User: What is the target, and where is the site?

Advisor: It is a TolC family protein from Aphanizomenonaceae, possibly just one domain of it. The site is a helical stretch near the C-terminus, mixing charged and hydrophobic side chains.

User: Here are the target and a 70-residue minibinder.

Target: MREAKLNLQQSEGDTQGRIQQAKSNVAAAKAQLLQTQAQVKQTEAEVKLARINSDRYAQLIKEGAINQQQFDQSQTTLETAIATLEARKAAVNAAKEQLARISHKRKKLFIKSKTKEVYLIHK

Starting binder: SAEIQRQIRETARTIDRLMPRLNQLLAQYRQAKADGDKKAEKAAADQSLVTVNQLPANSARADDLFDMAN

This is the structural model for those sequences.
């Protein structure tokens, strides 16, 4: 009788520990999502600057003020920034999916905890 | 895969609908037990069992569907 009560108390403590870990995991996944979104905003600013410079170099080459290699380098810089932006946007989508998986796992732990409680009160 | 995704969404909606009800019933059970109200205690316990049986359980099926989608 005393041993069965201690075993139940230990099982409840382990379940609460898993629930607290799951809450921490959701918070961490949300922080990662915010970080990836901030990286998109930073890369958007880099694309904007590279586009402004590309437009400037396009005008300078028409005026004969720079050579083809200088213009081509500005175009390559812009293309690289755009590709980086698309990669950062993909990272946001991956972080959203990870948050959804971790949130579902937390929800499952709550169901398991509550289901266990219900069956215990019906014994 | 699209069918599995649909089943995951359906499972999530069922959980979201029923979990607040289950939590409320368990709170009612604990209060009735503290008050010594045996009739309310049994009613809350019985209703919590009905509600739990409507949930897509602690179940290997929900885990399986989620794992299959990922």
């Amino acid at each position: 009788m005393r041993e069965a009560k201690l075993n139940l108390q230990q099982s409840e403590g382990d379940t609460q520990g898993r629930i607290q870990q799951a809450k921490s995991n959701v918070a961490a996944a949300k922080a990662q999502l915010l970080q990836t979104q901030a990286q998109v905003k930073q890369t958007e600013a880099e694309v904007k600057l590279a586009r402004i410079n590309s437009d400037r170099y396009a005008q300078l080459i028409k005026e004969g003020a720079i050579n083809q290699q200088q213009f081509d380098q500005s175009q390559t810089t812009l293309e690289t920034a755009i590709a980086t932006l698309e990669a950062r946007k993909a990272a946001v989508n991956a972080a959203k999916e990870q948050l959804a998986r971790i949130s579902h796992k937390r929800k499952k732990l709550f169901i398991k905890s509550k289901t266990k409680e219900v069956y215990l009160i019906h014994k | 895969s699209a069918e599995i995704q649909r089943q995951i969404r359906e499972t999530a909606r069922t959980i979201d609908r029923l979990m607040p009800r289950l939590n409320q019933l368990l709170a009612q059970y604990r209060q009735a037990k503290a008050d010594g109200d045996k009739k309310a205690e049994k009613a809350a316990a019985d209703q919590s069992l009905v509600t739990v049986n409507q949930l897509p359980a602690n179940s290997a099926r929900a885990d399986d569907l989620f794992d299959m989608a990922n």

Advisor: Every structure and binding outcome here is computed, and none is measured. Each round makes substitutions in the template, the best binder so far. That is initially your starting sequence, which has no reliably predicted placement on the target, so its residues have no known partners.

User: Take asparagine in place of Ser48 in helix 2, with tyrosine in place of the terminal Asn70. Is that predicted to strengthen or weaken binding?

Advisor: It is predicted to weaken it. The placement stays uncertain, so no contact explains the drop.

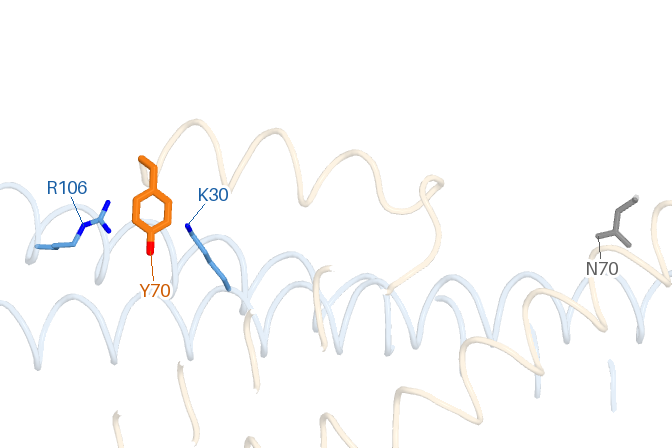
Tyrosine in place of Asn70 near target Lys30 and Arg106, with the old binder laid onto the new pose, the old side chain gray, the new one orange and target residues blue. Dashes in these pictures mark polar contacts in a single prediction; the discussion ignores those that don't recur across predictions.

User: Would arginine in place of Gln24, in helix 1, strengthen the grip?

Advisor: No, predicted binding stays roughly where it was. The arginine finds no lasting partner on the target, which may be why its charge adds nothing.

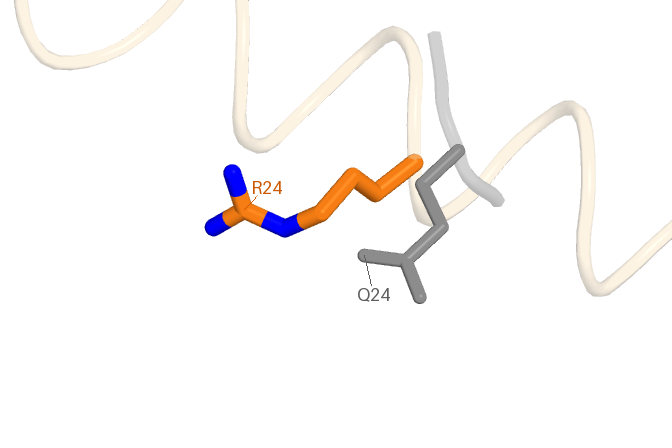
Arginine in place of Gln24, with no target residue close enough to draw.

User: Would ordering isoleucine in place of Leu49 and leucine in place of Val52, both in helix 2, give me a better binder?

Advisor: No, a worse one is predicted. Both positions stay hydrophobic while changing shape, but without a dependable pose the cause is unclear.

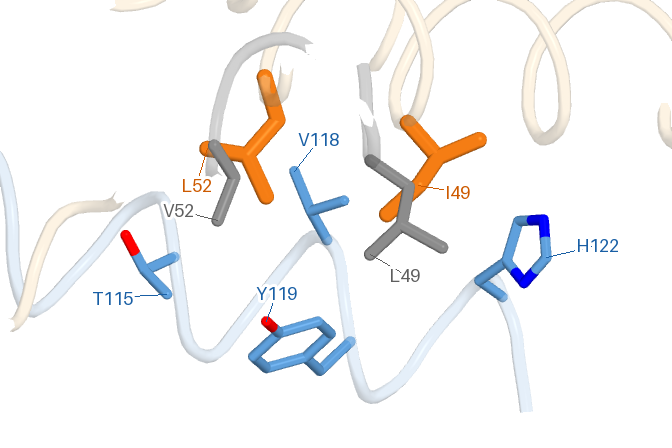
Isoleucine in place of Leu49 and leucine in place of Val52, near target Thr115, Val118, Tyr119 and His122.

User: Is leucine in place of Tyr29, in helix 1, predicted to strengthen or weaken binding?

Advisor: To weaken it, in the model. An aromatic ring and its hydroxyl are gone, though the unsettled pose cannot show what they contribute.

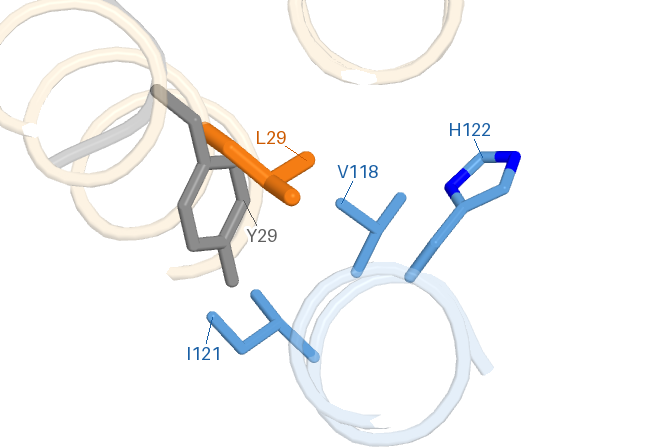
Leucine in place of Tyr29, near target Val118, Ile121 and His122.

User: Would asparagine in place of Ala45, in helix 2, tighten the hold?

Advisor: No, it is expected to loosen it. The side chain is larger and polar, but there is no trustworthy interface to judge its fit against.

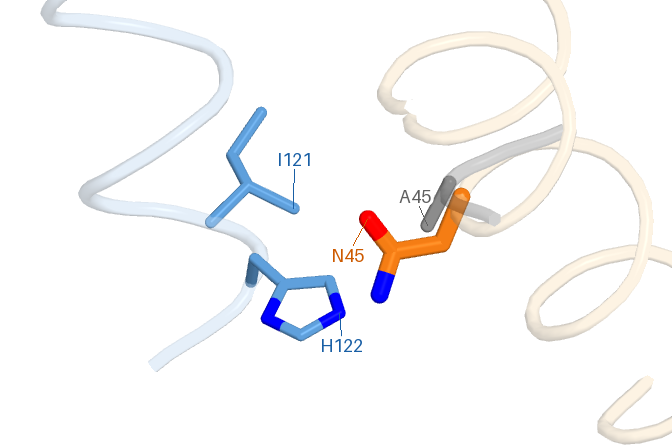
Asparagine in place of Ala45, near target Ile121 and His122.

User: Would I get a better binder with glycine in place of Ala45 and asparagine in place of Ala62, also in helix 2?

Advisor: No, the prediction is an equivalent one, still without a clear placement. The template remains the starting sequence.

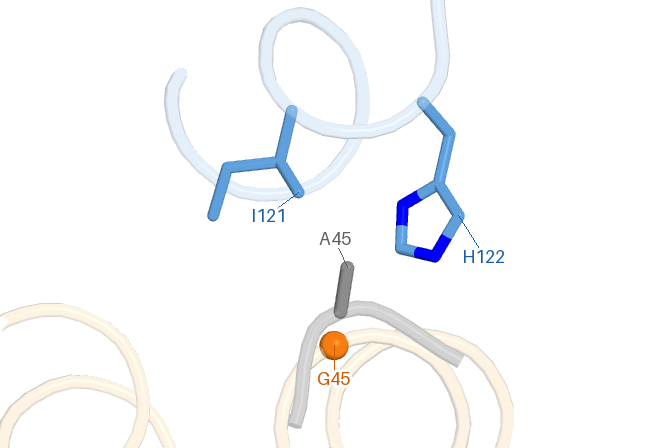
Glycine in place of Ala45, near target Ile121 and His122.

User: Does phenylalanine in place of Asp63, in helix 2, strengthen or weaken predicted binding?

Advisor: Neither; predicted binding stays about the same. Trading a negative charge for a hydrophobic ring leaves the pose unresolved.

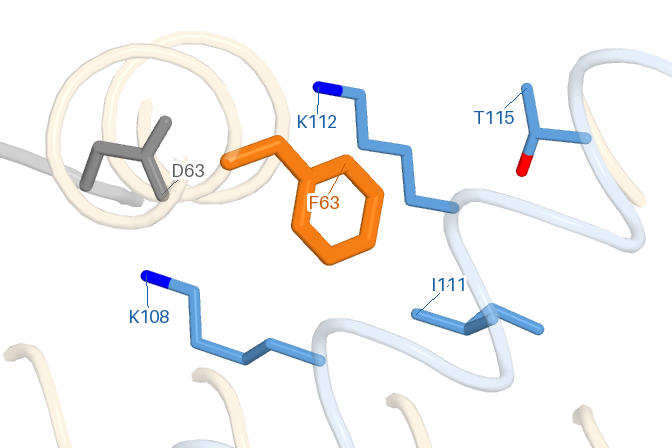
Phenylalanine in place of Asp63, near target Lys108, Ile111, Lys112 and Thr115, with the old binder overlaid on the new pose.

User: Would proline in place of Asp46 and valine in place of Ala57, both in helix 2, improve the grip?

Advisor: No, the modelled grip weakens. Both residues suit helices poorly, proline especially, so helix 2 may suffer, though no reliable pose confirms this.

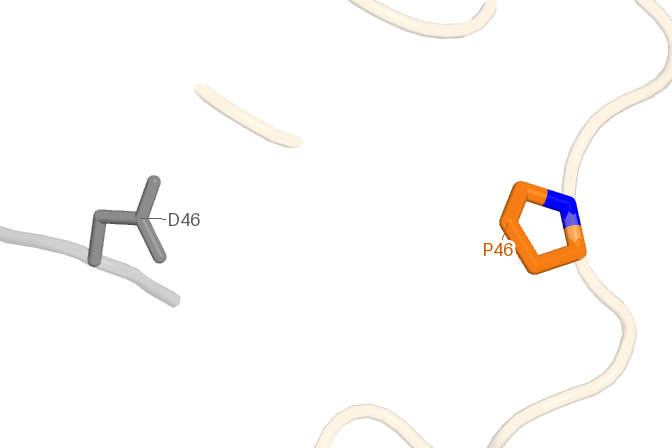
Proline in place of Asp46, with the old binder overlaid on the new pose and no target residue near enough to show.

User: Would ordering arginine in place of Met19 in helix 1, plus tyrosine in place of Asp46, get me a better binder?

Advisor: No, it is predicted to be worse. The placement is still doubtful, and neither substitution can be singled out. Nothing so far carries forward.

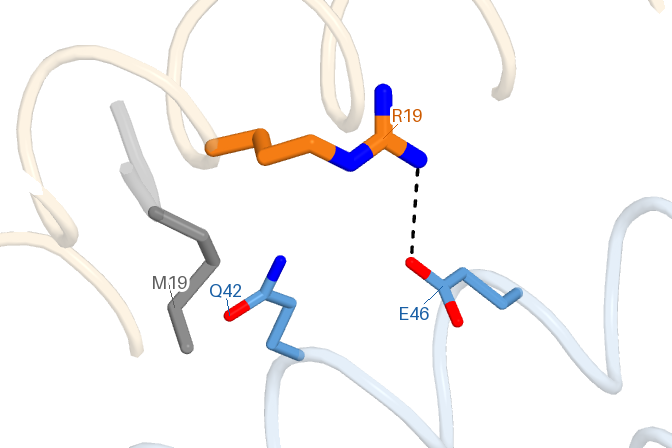
Arginine in place of Met19, near target Gln42 and Glu46, with the old binder overlaid on the new pose.

User: Is serine in place of Ala12 with methionine in place of Leu22, both in helix 1, predicted to strengthen or weaken binding?

Advisor: It is predicted to strengthen it, and a defined pose emerges. Ser12 hydrogen-bonds to target Lys107, while Met22 rests against target Lys114 and Val118. A hydroxyl suits lysine's charged tip, and flexible methionine can fit along its hydrocarbon stem. Either or both could explain the gain, and both enter the template.

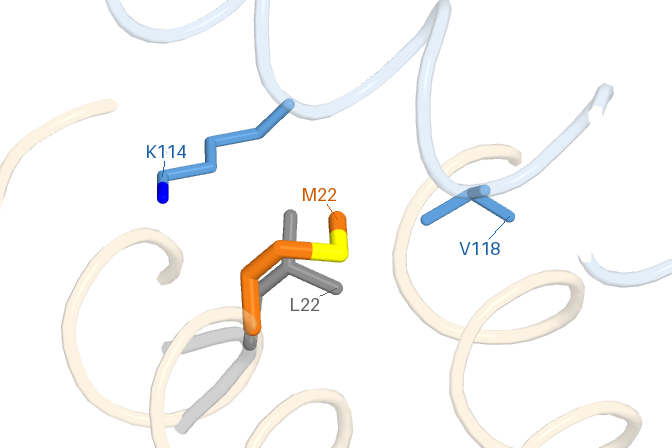
Methionine in place of Leu22, beside target Lys114 and Val118.

User: Pro56, in helix 2, makes no stable contact with the target. Would glutamine in place of Pro56 strengthen the grip?

Advisor: Yes, predicted binding becomes far stronger, and this is the new template. Gln56 only grazes target Ile111, Thr115 and Tyr119, but contacts shift elsewhere. The binder's Gln5 reaches target Glu97, Met19 moves from target Ile111 to Lys107, and Met22 gains target Phe110. The binder's Ile8 leaves target His104, and its Asp16 stops nestling against Lys107, though they remain paired by charge. Proline lacks the backbone NH a helix needs, so removing it probably lets helix 2 form more regularly and reseats the binder.

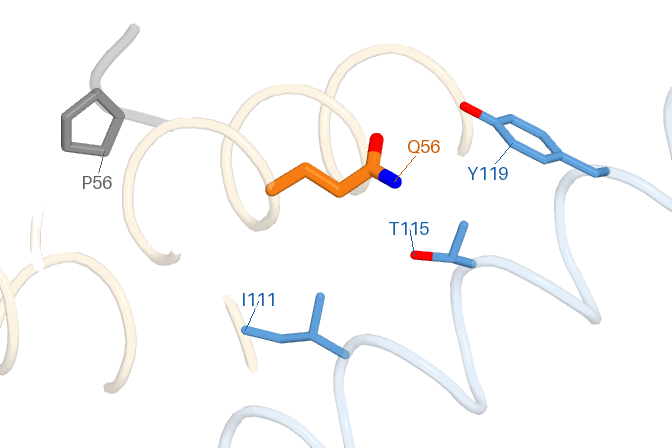
Glutamine in place of Pro56, beside target Ile111, Thr115 and Tyr119, with the old binder overlaid on the new pose.

User: Leu26, in helix 1, lies against target Glu117. Phe66, in helix 2, covers target Ala100, Arg101 and His104, with a backbone hydrogen bond to Arg101. Would isoleucine in place of each give me a better binder?

Advisor: No, a worse binder is expected. Ile26 keeps Glu117 and adds target Lys114, to which the binder's Asn23 now hydrogen-bonds. Ile66 still touches Arg101 and His104 but loses Ala100 and the backbone bond. Losing the flat ring may be the cost, though Ile26 could share the blame.

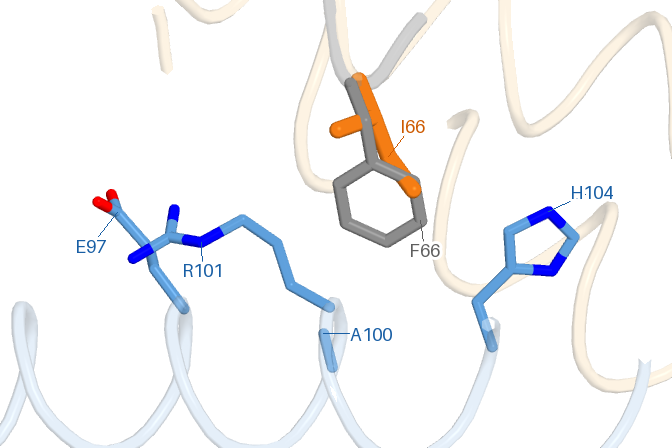
Isoleucine in place of Phe66, near target Glu97, Ala100, Arg101 and His104.

User: With Phe66 back on that patch, is glutamate in place of Phe66 alone predicted to strengthen or weaken binding?

Advisor: It is predicted to weaken it. Despite the positive Arg101 nearby, Glu66 holds no persistent contact. The binder's Gln5, Ala62 and Asp63 also lose their packing against target Glu97, His104 and Lys108, respectively. The ring seems to anchor this whole end of the interface.

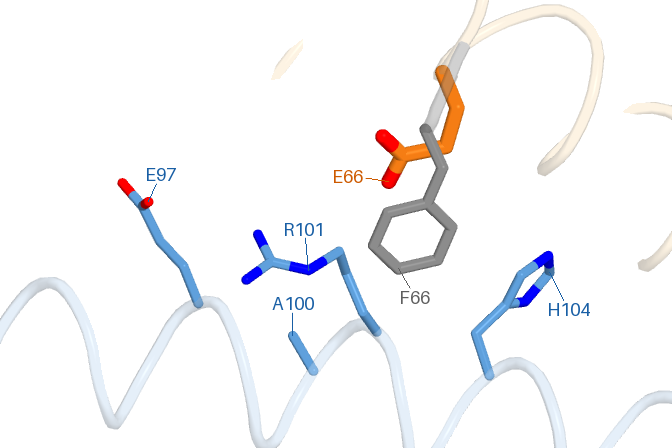
Glutamate in place of Phe66, near target Glu97, Ala100, Arg101 and His104.

User: Gln56 just brushes target Ile111, Thr115 and Tyr119. Would methionine in place of Gln56 firm up the grip?

Advisor: No, computed binding hardly moves, so glutamine stays. Met56 settles against Thr115. Both residues are comfortable in helices, which supports the idea that the earlier gain comes from removing proline.

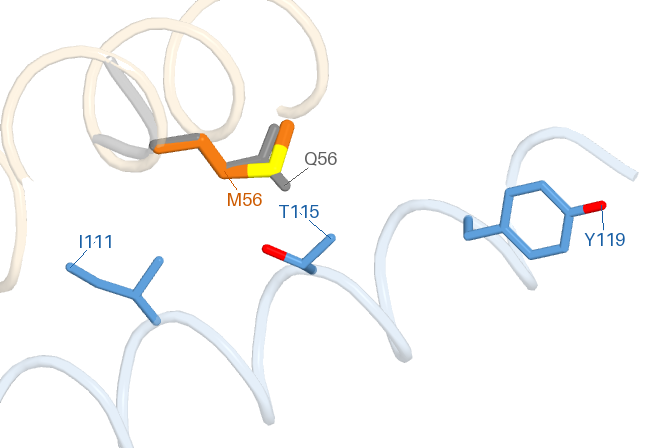
Methionine in place of Gln56, near target Ile111, Thr115 and Tyr119.

User: Asp63 hydrogen-bonds to target His104 and lies against target Lys108, forming a salt bridge, while Phe66 covers the neighbouring patch. Would ordering glutamate in place of both give me a better binder?

Advisor: No, the prediction is worse. Glu63 retains only the salt bridge, and Glu66 merely skims His104. The binder's Gln5 and Ala62 again lose their partners. Glu66 alone already lowers predicted binding, so Glu63's own effect is unclear.

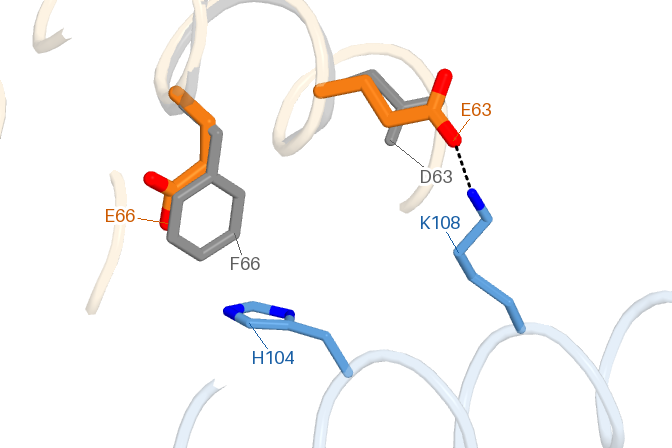
Glutamate in place of Asp63 and Phe66, near target His104 and Lys108, with the old binder overlaid on the new pose.

User: Asp16, in helix 1, forms a salt bridge with target Lys107. Is glutamate in place of Asp16 predicted to strengthen or weaken binding?

Advisor: Neither; the prediction stays about level, and aspartate remains. Glu16 keeps the bridge and also leans on Lys107. The binder's Ser12 loses its hydrogen bond to that lysine, while Asn23 gains one to target Lys114. These changes may simply balance.

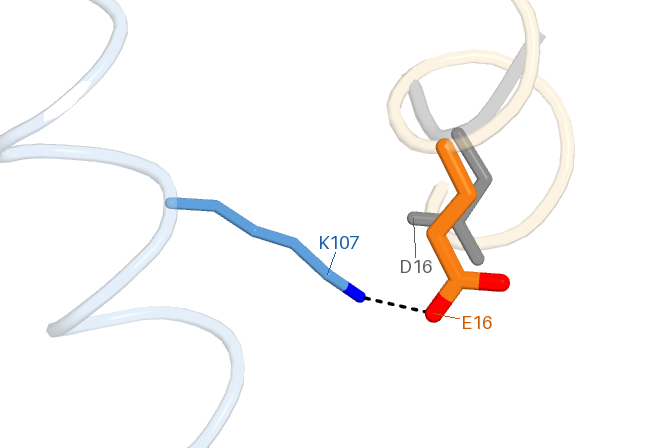
Glutamate in place of Asp16, beside target Lys107.

User: Ile15, in helix 1, rests on target Lys107, and Phe66 on target Ala100, Arg101 and His104. Would phenylalanine in place of Ile15 and tryptophan in place of Phe66 strengthen the grip?

Advisor: No, the predicted grip is weaker. Phe15 extends from Lys107 to target Phe110 and Ile111, Trp66 covers the same patch without the backbone bond, and the binder's Asn23 bonds to target Lys114. But the binder's Asp16 and Met19 lose Lys107, and its Ala62 loses His104. The added bulk, at either position, may push neighbours away.

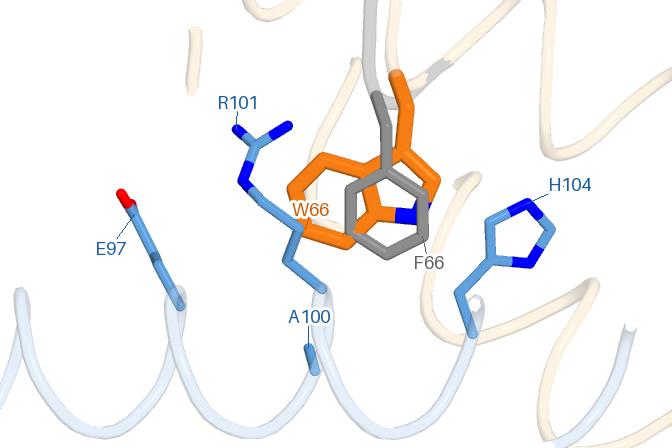
Tryptophan in place of Phe66, near target Glu97, Ala100, Arg101 and His104.

User: Arg30, in helix 1, forms a salt bridge with target Glu117, and Leu49 sits against target Val118, Tyr119 and His122. Would glycine in place of Arg30 and glutamine in place of Leu49 give me a better binder?

Advisor: No, an equivalent one is predicted, so the template stands. Gly30 has no lasting contact, Gln49 keeps only Val118, and the binder's Met22 slips off Val118. The contacts don't explain why these losses cost so little.

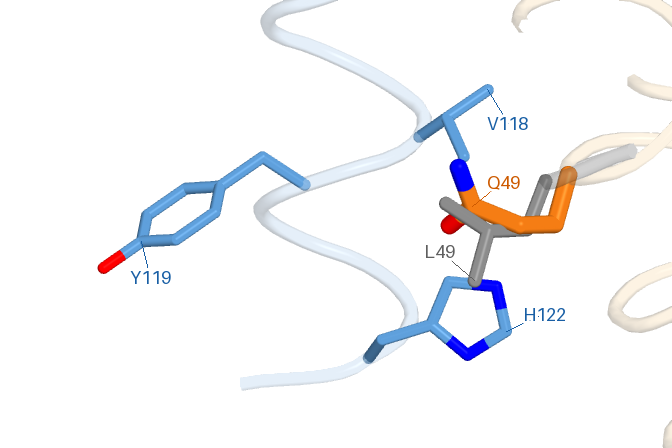
Glutamine in place of Leu49, near target Val118, Tyr119 and His122.

User: Which design is best overall?

Advisor: The one carrying Ser12, Met22 and Gln56. It is predicted to bind far better than the start, with a confidently modelled interface.

Final binder: SAEIQRQIRETSRTIDRLMPRMNQLLAQYRQAKADGDKKAEKAAADQSLVTVNQLQANSARADDLFDMAN

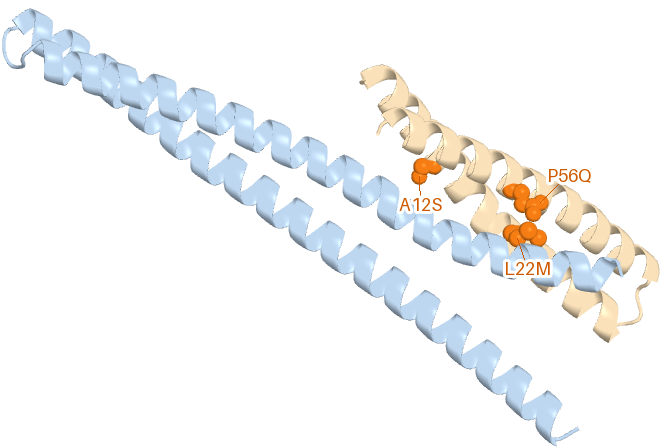
The final complex, with the target pale blue, the binder pale orange and side chains that differ from the start as orange spheres.

User: What does this target want from a binder?

Advisor: The predictions favor two helices lying along the site, with a helix-friendly residue such as glutamine or methionine at binder position 56. They favor phenylalanine at 66, over target Ala100, Arg101 and His104, with Asp63 nearby engaging target His104 and Lys108.

Target Lys107 is met by an acid of either length at binder position 16, Ser12's hydroxyl, and hydrophobic Ile15 and Met19. Further along, the binder's Met22, Val52 and Leu55 lie over the largely nonpolar surface around target Phe110, Ile111 and Val118, although none is tested alone. The binder's Arg30 and Leu49 appear more negotiable.

The predictions argue against proline at 56 and glutamate at 66. Less firmly, since those variants carry other substitutions, they disfavor isoleucine or tryptophan at 66 and extra bulk at 15.